The target is a Cupin type-2 domain-containing protein from Pseudomonadota.

Target sequence: MPKLDLDAIPQTNATGYPPPYDADVEGRHYRRLAPVGGLTKLGASHVVLQPGAFSSQRHWHEGQDELVVILQGEAILIENEGEIPVGPGDILAWPAGEKNGHRLHNRGDIPCVFLAISGGDRDTDRGEYPDIDMVFTPEGYFRKDGTPYPTKRVP

Starting minibinder sequence: SEEEEQNEARLDWLEHFARSLNPKRKKEFDKAYKAFRESGKLDEKSVRAFTRKQYKKYGLDWPVDV

The predicted pose of the binder on its target:
């Protein structure tokens, strides 16, 4: 069935972020779209960002492009250079390797809904979280001195 | 042990993300997952290899954070 039934796709707010970095994304709920559709050459998520929530810790990827389409509501885009309001119909793109750490923050009173798409080299991708002592690699999350964060349990 | 807890966590995340598979692929995944757990090869190298294979096969290794 080419038309995905969004309500039938499992939604979760689970994050692999180690404490204390998981708190910012508690209000971020997502549905993985690609697996339902049998797509394996890109990632896609339908994301609902509750008031007060962040989409992620601010980060950039070495090996993945990211594309976001705002579908409903509003958020603040936070990047190296500052903050920009975004709303329905706005499209955001971050190319692989660009060290412009980014995330969204819902500072409003209603949910912000967006489609997030990613593409690139999943097997070798790595990246950095400029504001915190964390990097990610194919092996997991690490402190910037190379010390690993333990893999946390699924909530 | 600590290693066993980490490997269980890795497997639990895989199963968690696999809940998004369509019914046909979910049934296929569940069979492979059960077989792997019953194999007894639950050392870190084996667990990481199994999870990586499943993530890639089903497109489950894409990040959700943006």
């Amino acid at each position: 069935m080419p038309k995905l039934d969004l309500d039938a796709i499992p939604q979760t707010n689970a994050t692999g972020y180690p404490p204390p970095y998981d708190a910012d994304v508690e209000g971020r709920h997502y549905r993985r779209l690609a697996p339902v559709g049998g797509l394996t050459k890109l990632g896609a998520s339908h994301v609902v960002l509750q008031p007060g929530a962040f989409s992620s810790q601010r980060h950039w990827h070495e090996g993945q492009d990211e594309l976001v389409v705002i579908l409903q509501g509003e958020a603040i885009l936070i990047e190296n250079e500052g903050e920009i309001p975004v709303g329905p119909g706005d499209i955001l793109a971050w190319p692989a390797g660009e060290k412009n750490g980014h995330r969204l923050h819902n500072r409003g009173d209603i949910p912000c809904v967006f489609l997030a798409i990613s593409g690139g080299d999943r097997d070798t991708d790595r990246g950095e979280y400029p504001d915190i002592d964390m990097v990610f690699t194919p092996e997991g999350y690490f402190r910037k001195d190379g010390t690993p964060y333990p893999t946390k349990r699924v909530p | 042990s600590e290693e066993e807890e980490q490997n269980e966590a890795r497997l639990d995340w895989l199963e968690h993300f696999a809940r998004s598979l369509n019914p046909k692929r979910k049934k296929e995944f569940d069979k492979a997952y059960k077989a792997f757990r019953e194999s007894g090869k639950l050392d870190e190298k084996s667990v990481r290899a199994f999870t990586r294979k499943q993530y890639k096969k089903y497109g489950l290794d894409w990040p959700v954070d943006v």

All structures and binding outcomes here are computed predictions, and none has been measured.

What happens when the binder takes A9G and S20A together? A9, in its first helix, rests against target T151 and R153, while S20 lies on target P35 and shares a backbone hydrogen bond with V36. The candidate ranks far worse than the starting design. A20 preserves the serine's contacts, but G9 only grazes its partners. Glycine removes a methyl group and tends to loosen helices, making it the likelier cause, though neither substitution is tested alone.

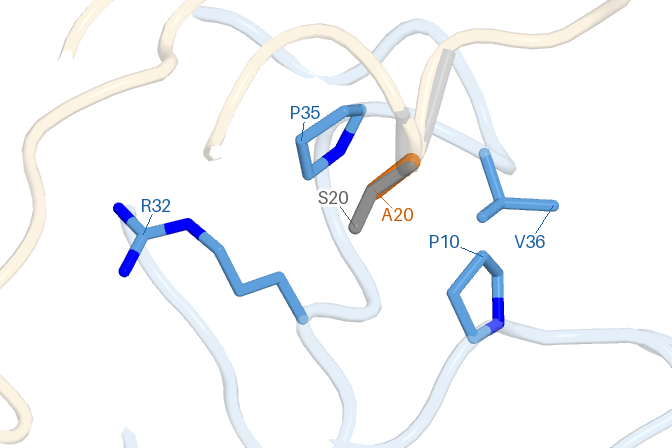
S20A near target P10, R32, P35 and V36, with the old side chain gray, the new one orange and target residues blue. Here and below, any dashes link polar atoms that lie close in one sampled model; the discussion ignores those that don't recur across predictions.

How about Y58W with D61S? Binder Y58, in the third helix, only brushes target P35, L39 and T40. D61, in the tail loop, forms a salt bridge with target R122 but sits near the like charge of D123. This pair ranks better and becomes the parent sequence. The pose shifts: W58 stays peripheral, while S61 hydrogen-bonds to R122 and, through its backbone, to R32. Relief of charge repulsion may help, but the credit cannot be divided.

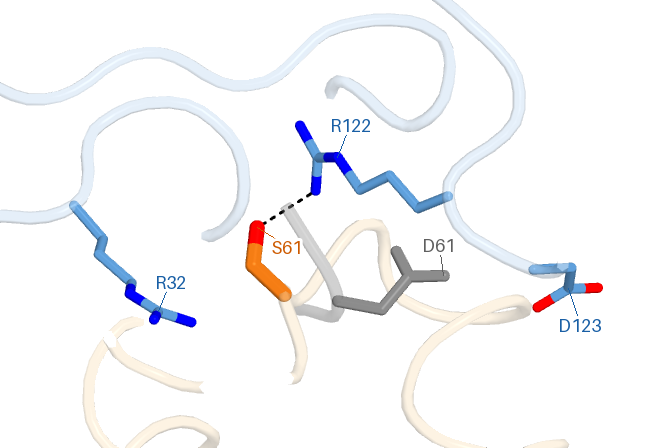
D61S beside target R32, R122 and D123.

Does a hydroxyl matter in F17Y? The binder's F17, in the first helix, lies against target Y30 and R32. The substitution is predicted to be advantageous and is carried forward. Tyrosine keeps that packing and adds a hydrogen bond to Y30, which probably explains the gain: a ring with a polar tip suits these partly polar neighbors.

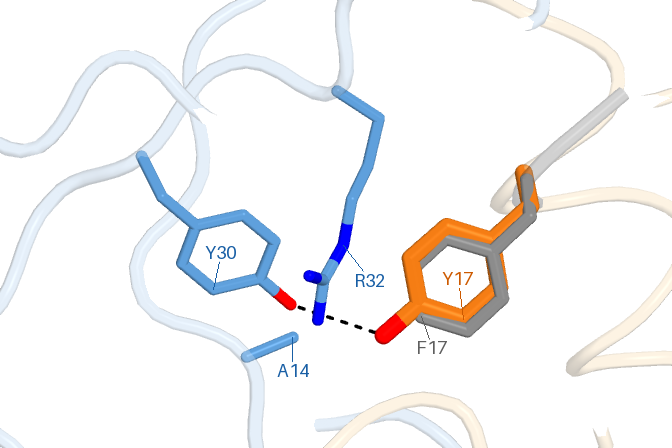
F17Y with target A14, Y30 and R32.

What follows from combining Q6D and V66F? Binder Q6 touches target P150 and hydrogen-bonds to T151. The terminal V66 contacts target H61 and F136, with backbone hydrogen bonds to the target's Y17 and Y129. The candidate ranks better, so both substitutions join the parent sequence. D6 retains a hydrogen bond to T151, and F66 settles against target R28, Y30, S45, V47 and A116. The large ring plausibly covers this partly hydrophobic strand surface well, although its contribution is not isolated.

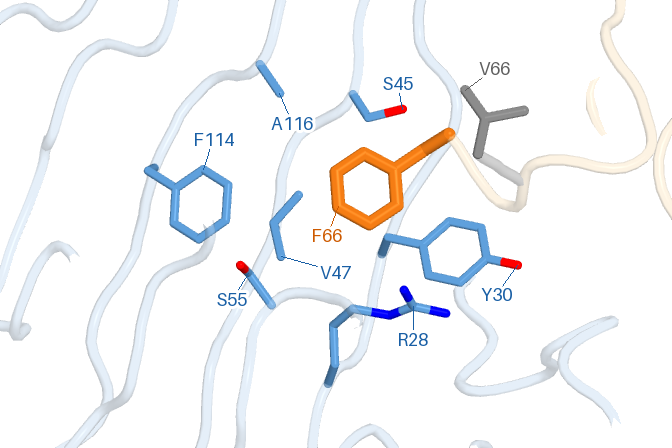
V66F, with the old binder laid onto the new pose, among target R28, Y30, S45, V47, F114 and A116.

Where do K56R and P63L lead? Binder K56, in the third helix, makes a salt bridge with target D123. P63, in the tail, sits on target G140 and Y141, and its backbone hydrogen-bonds to Y141. Together they are predicted to be very damaging. R56 maintains the salt bridge, whereas L63 keeps the packing but loses the hydrogen bond. Proline's rigidity may have been shaping the tail, though the arginine cannot be cleared.

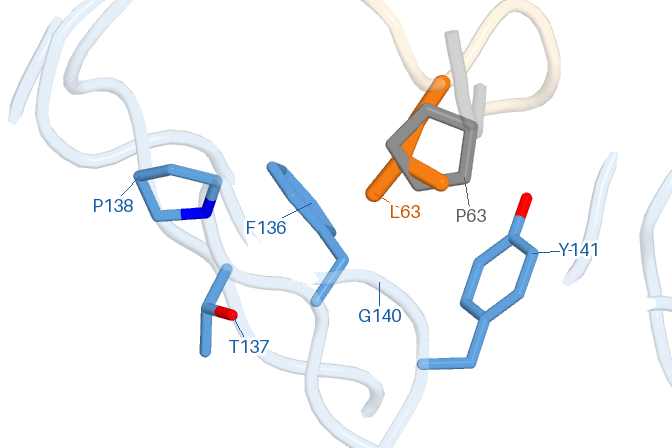
P63L near target F136, P138, G140 and Y141.

What does D6S do by itself? The binder's D6 hydrogen-bonds to target T151. This candidate ranks far below the parent sequence. S6 merely skims target R153, the pose shifts, and binder D12 loses its salt bridge to R153. Serine may be too short to hold T151 as aspartate and glutamine do.

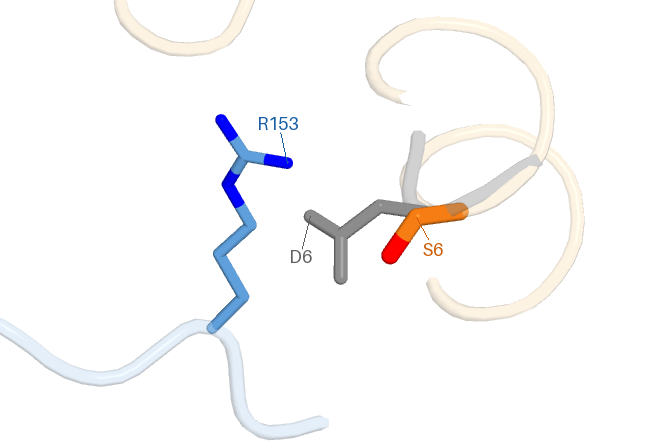
D6S near target R153, with the old binder laid onto the new pose.

And D6Q with S61D, which return two positions to their starting residues? Binder D6 bonds to target T151, and the backbone of S61 bonds to target R32. The result ranks far worse. No reliable pose emerges, so contacts cannot explain it. Both residues are accommodated in the starting design, which suggests that their effect depends on the surrounding sequence.

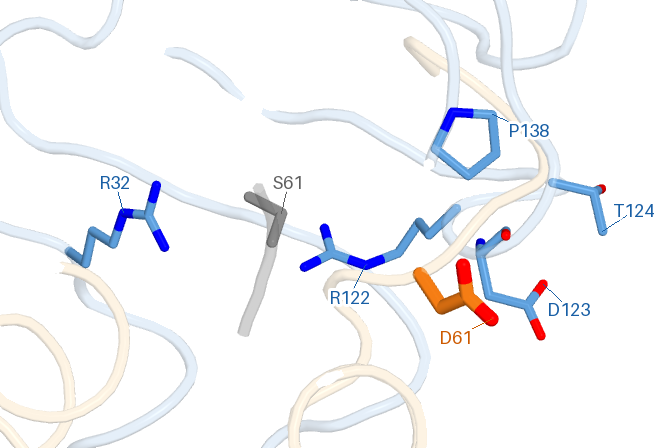
S61D, with the variant laid onto the earlier design's pose, near target R32, R122, D123 and P138.

How does L60M fare? Binder L60, near the start of the tail, leans on target P35. The substitution is predicted to be highly damaging. Methionine reaches both P35 and R32, but the pose moves, and binder D6 and A9 let go of target T151. The longer side chain may gain its local contact at the expense of the first helix's placement.

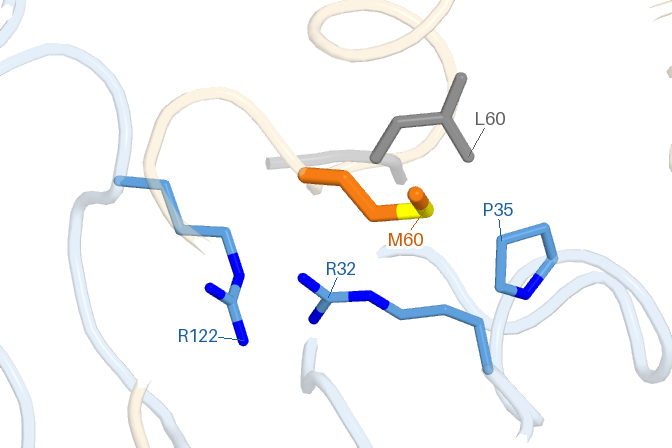
L60M with target R32, P35 and R122.

What about P63I alone? The binder's proline rests on target G140 and Y141, with a backbone hydrogen bond to the latter. The candidate ranks much worse. I63 retains that bond and lies against target P138 and G140, while binder S61 loses its backbone bond to target R32, as it does in the leucine candidate. The shared loss suggests that proline sets the tail's shape in a way other hydrophobic residues do not.

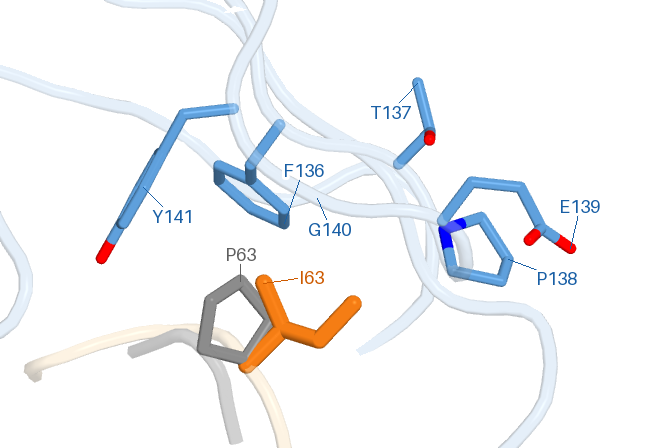
P63I beside target F136, P138, G140 and Y141.

What comes of V64W? Binder V64 nestles against target F136, and its backbone hydrogen-bonds to target R32. The prediction is that this is severely damaging. Tryptophan keeps the backbone bond but moves onto target G140 and Y141. The pose shifts and the first helix loses contacts with target T151, so the ring is probably too bulky for valine's place.

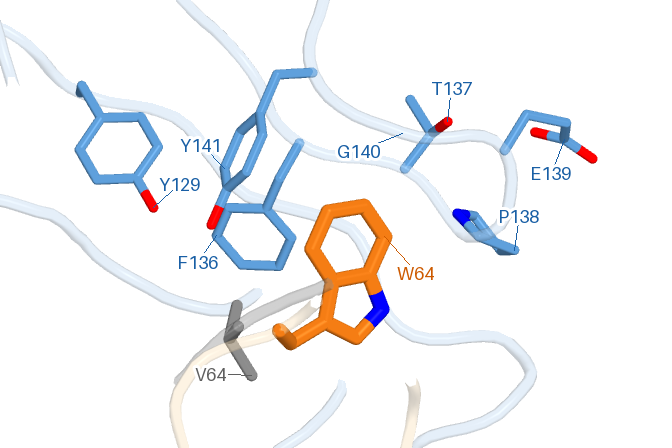
V64W among target Y129, F136, G140 and Y141.

How do H16E and L60E play out? Binder H16, in the first helix, hydrogen-bonds to target T12 and touches V154, while L60 covers target P35. This pair ranks far worse. E16 retains only V154, E60 hardly reaches target R122, and binder Y17 loses its hold on target Y30. Glutamate seems a poor replacement for either the ring or the hydrophobic side chain, but their separate costs are unknown.

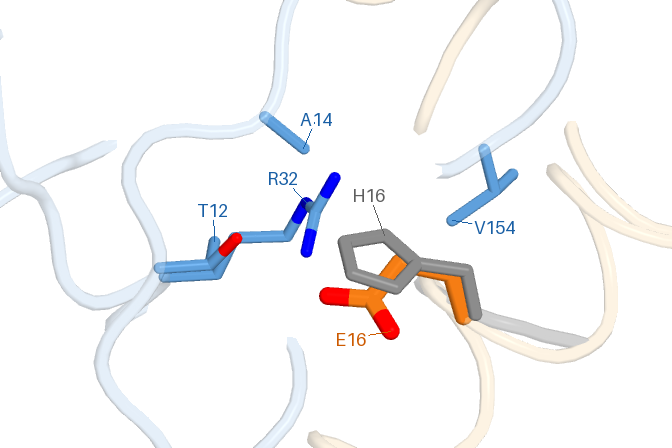
H16E near target T12, A14, R32 and V154.

Suppose R48H and D65H are made together: what then? Binder R48, in the third helix, forms a salt bridge with target E139. D65, in the tail, forms one with target R28, hydrogen-bonds to T15 and G16, and touches Y30. The combination is predicted to be strongly damaging. H48 offers E139 only a hydrogen bond, and H65 turns toward target H61 and F136. Largely neutral histidine probably replaces neither charge well, though either loss could dominate.

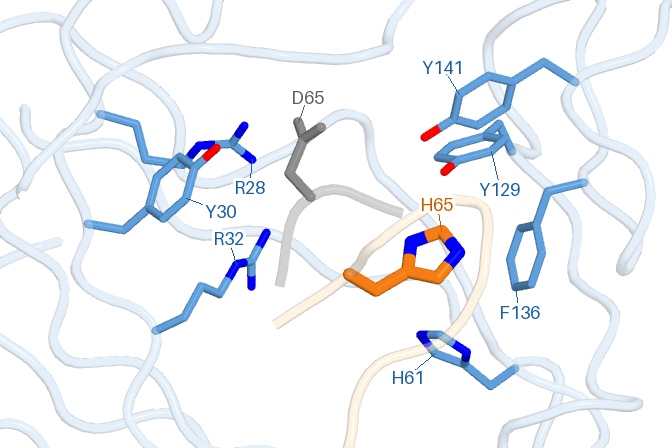
D65H with target R28, Y30, R32, H61 and F136.

Does ring size matter in W62F? The binder's W62 lies across target E139 and G140. The candidate ranks worse, though not drastically. Phenylalanine keeps both contacts and adds target T151, yet binder S61 and P63 lose their backbone bonds to target R32 and Y141. The larger ring may help position the neighboring tail residues.

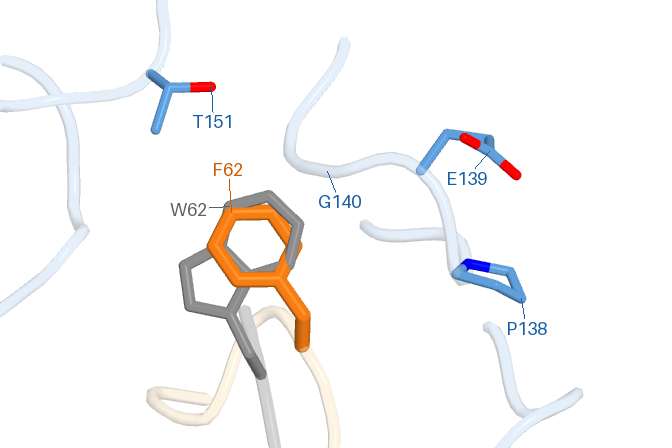
W62F near target P138, E139, G140 and T151.

What is the effect of D12Q with V64I? Binder D12, in the first helix, pairs with the charge of target R153, and V64 contacts target F136 and R32. These substitutions rank worse than the parent sequence. Q12 gives up the salt bridge, while I64 leaves F136 and scarcely meets R32. The missing charge, the extra bulk or both could be responsible.

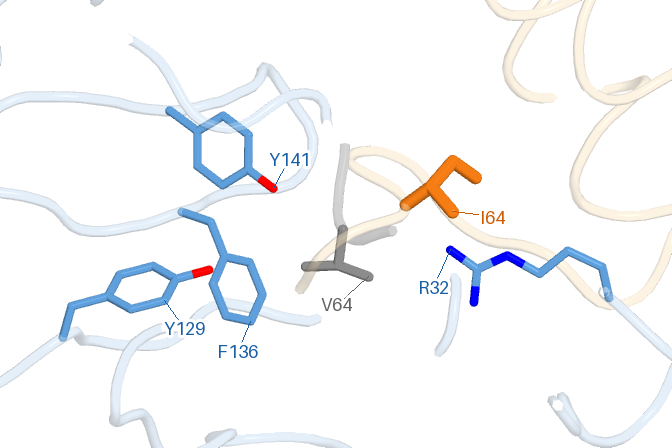
V64I beside target R32, Y129, F136 and Y141.

How do S61Y and F66N compare with the parent sequence? Binder S61 bonds through its backbone to target R32, and F66 covers target R28, Y30, S45, V47 and A116. They rank far worse. Y61 keeps the backbone bond and adds contact with target R122. N66 leaves the strand surface to hydrogen-bond with the target's Y17, H59 and Y129. Those bonds may not repay the lost aromatic packing, although Y61 could also contribute.

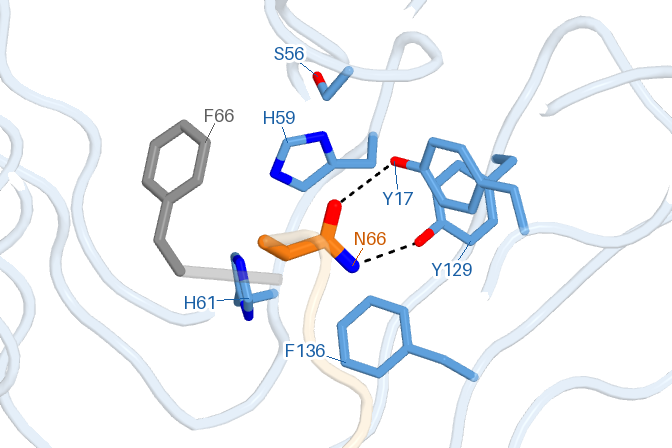
F66N, with the old binder laid onto the new pose, near target Y17, H59, H61 and Y129.

What results from W13Y with W62M? Binder W13, in the first helix, packs against target A14, T15, G16, R153 and V154 and hydrogen-bonds to the backbone of K152. W62 rests on target E139 and G140. The pair is predicted to be very damaging. The model finds no dependable pose, leaving no new contacts to interpret. Shrinking both tryptophans plausibly removes too much contact surface.

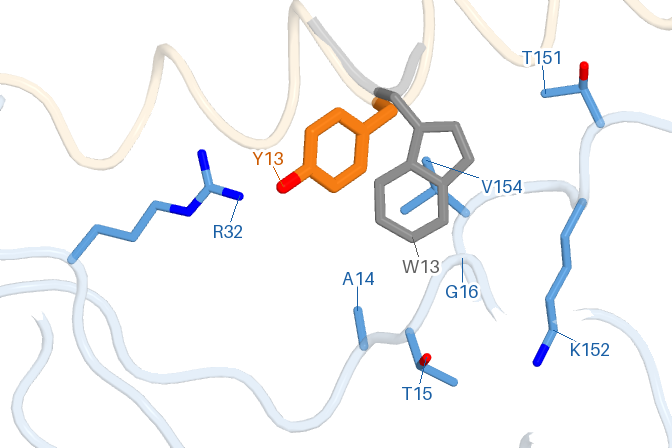
W13Y, with the variant laid onto the earlier design's pose, near target A14, T15, G16, K152 and V154.

The best design overall carries Q6D, F17Y, Y58W, D61S and V66F. It ranks far better than the start, and its interface is predicted with confidence.

Final sequence: SEEEEDNEARLDWLEHYARSLNPKRKKEFDKAYKAFRESGKLDEKSVRAFTRKQYKKWGLSWPVDF

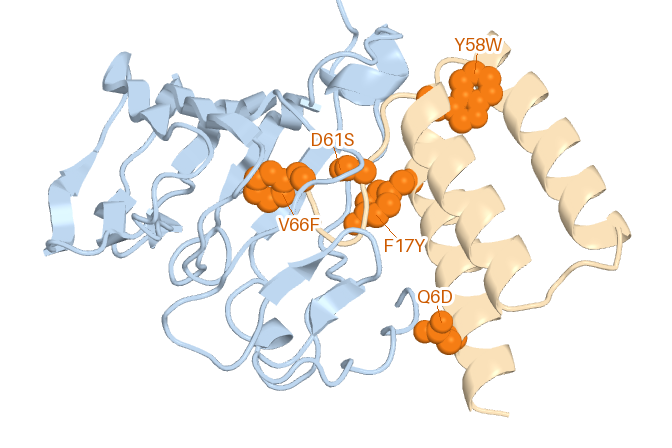
The final complex, with the target pale blue, the binder pale orange and side chains that differ from the start as orange spheres.

The predictions favor a binder that holds this target with both its first helix and its tail. On the helix, the clearest single gain is binder Y17, whose ring and hydroxyl engage target Y30. Binder D6 bonds to target T151, and paired substitutions more tentatively support keeping A9, acidic D12, the large ring of W13 and the polar ring of H16.

In the tail, the predictions favor binder L60 on target P35, a large aromatic at 62, proline at 63 and compact valine at 64. With less certainty, they favor small, neutral S61, acidic D65 facing target R28, and aromatic F66 over target V47 and A116. On the third helix, basic R48, R52 and K56 complement target E139 and D123. The changes to avoid are those that remove these charge pairs, shrink the tryptophans at 13 and 62, put serine at 6, or replace L60, P63 or V64 with longer or bulkier side chains, even when they offer new contacts.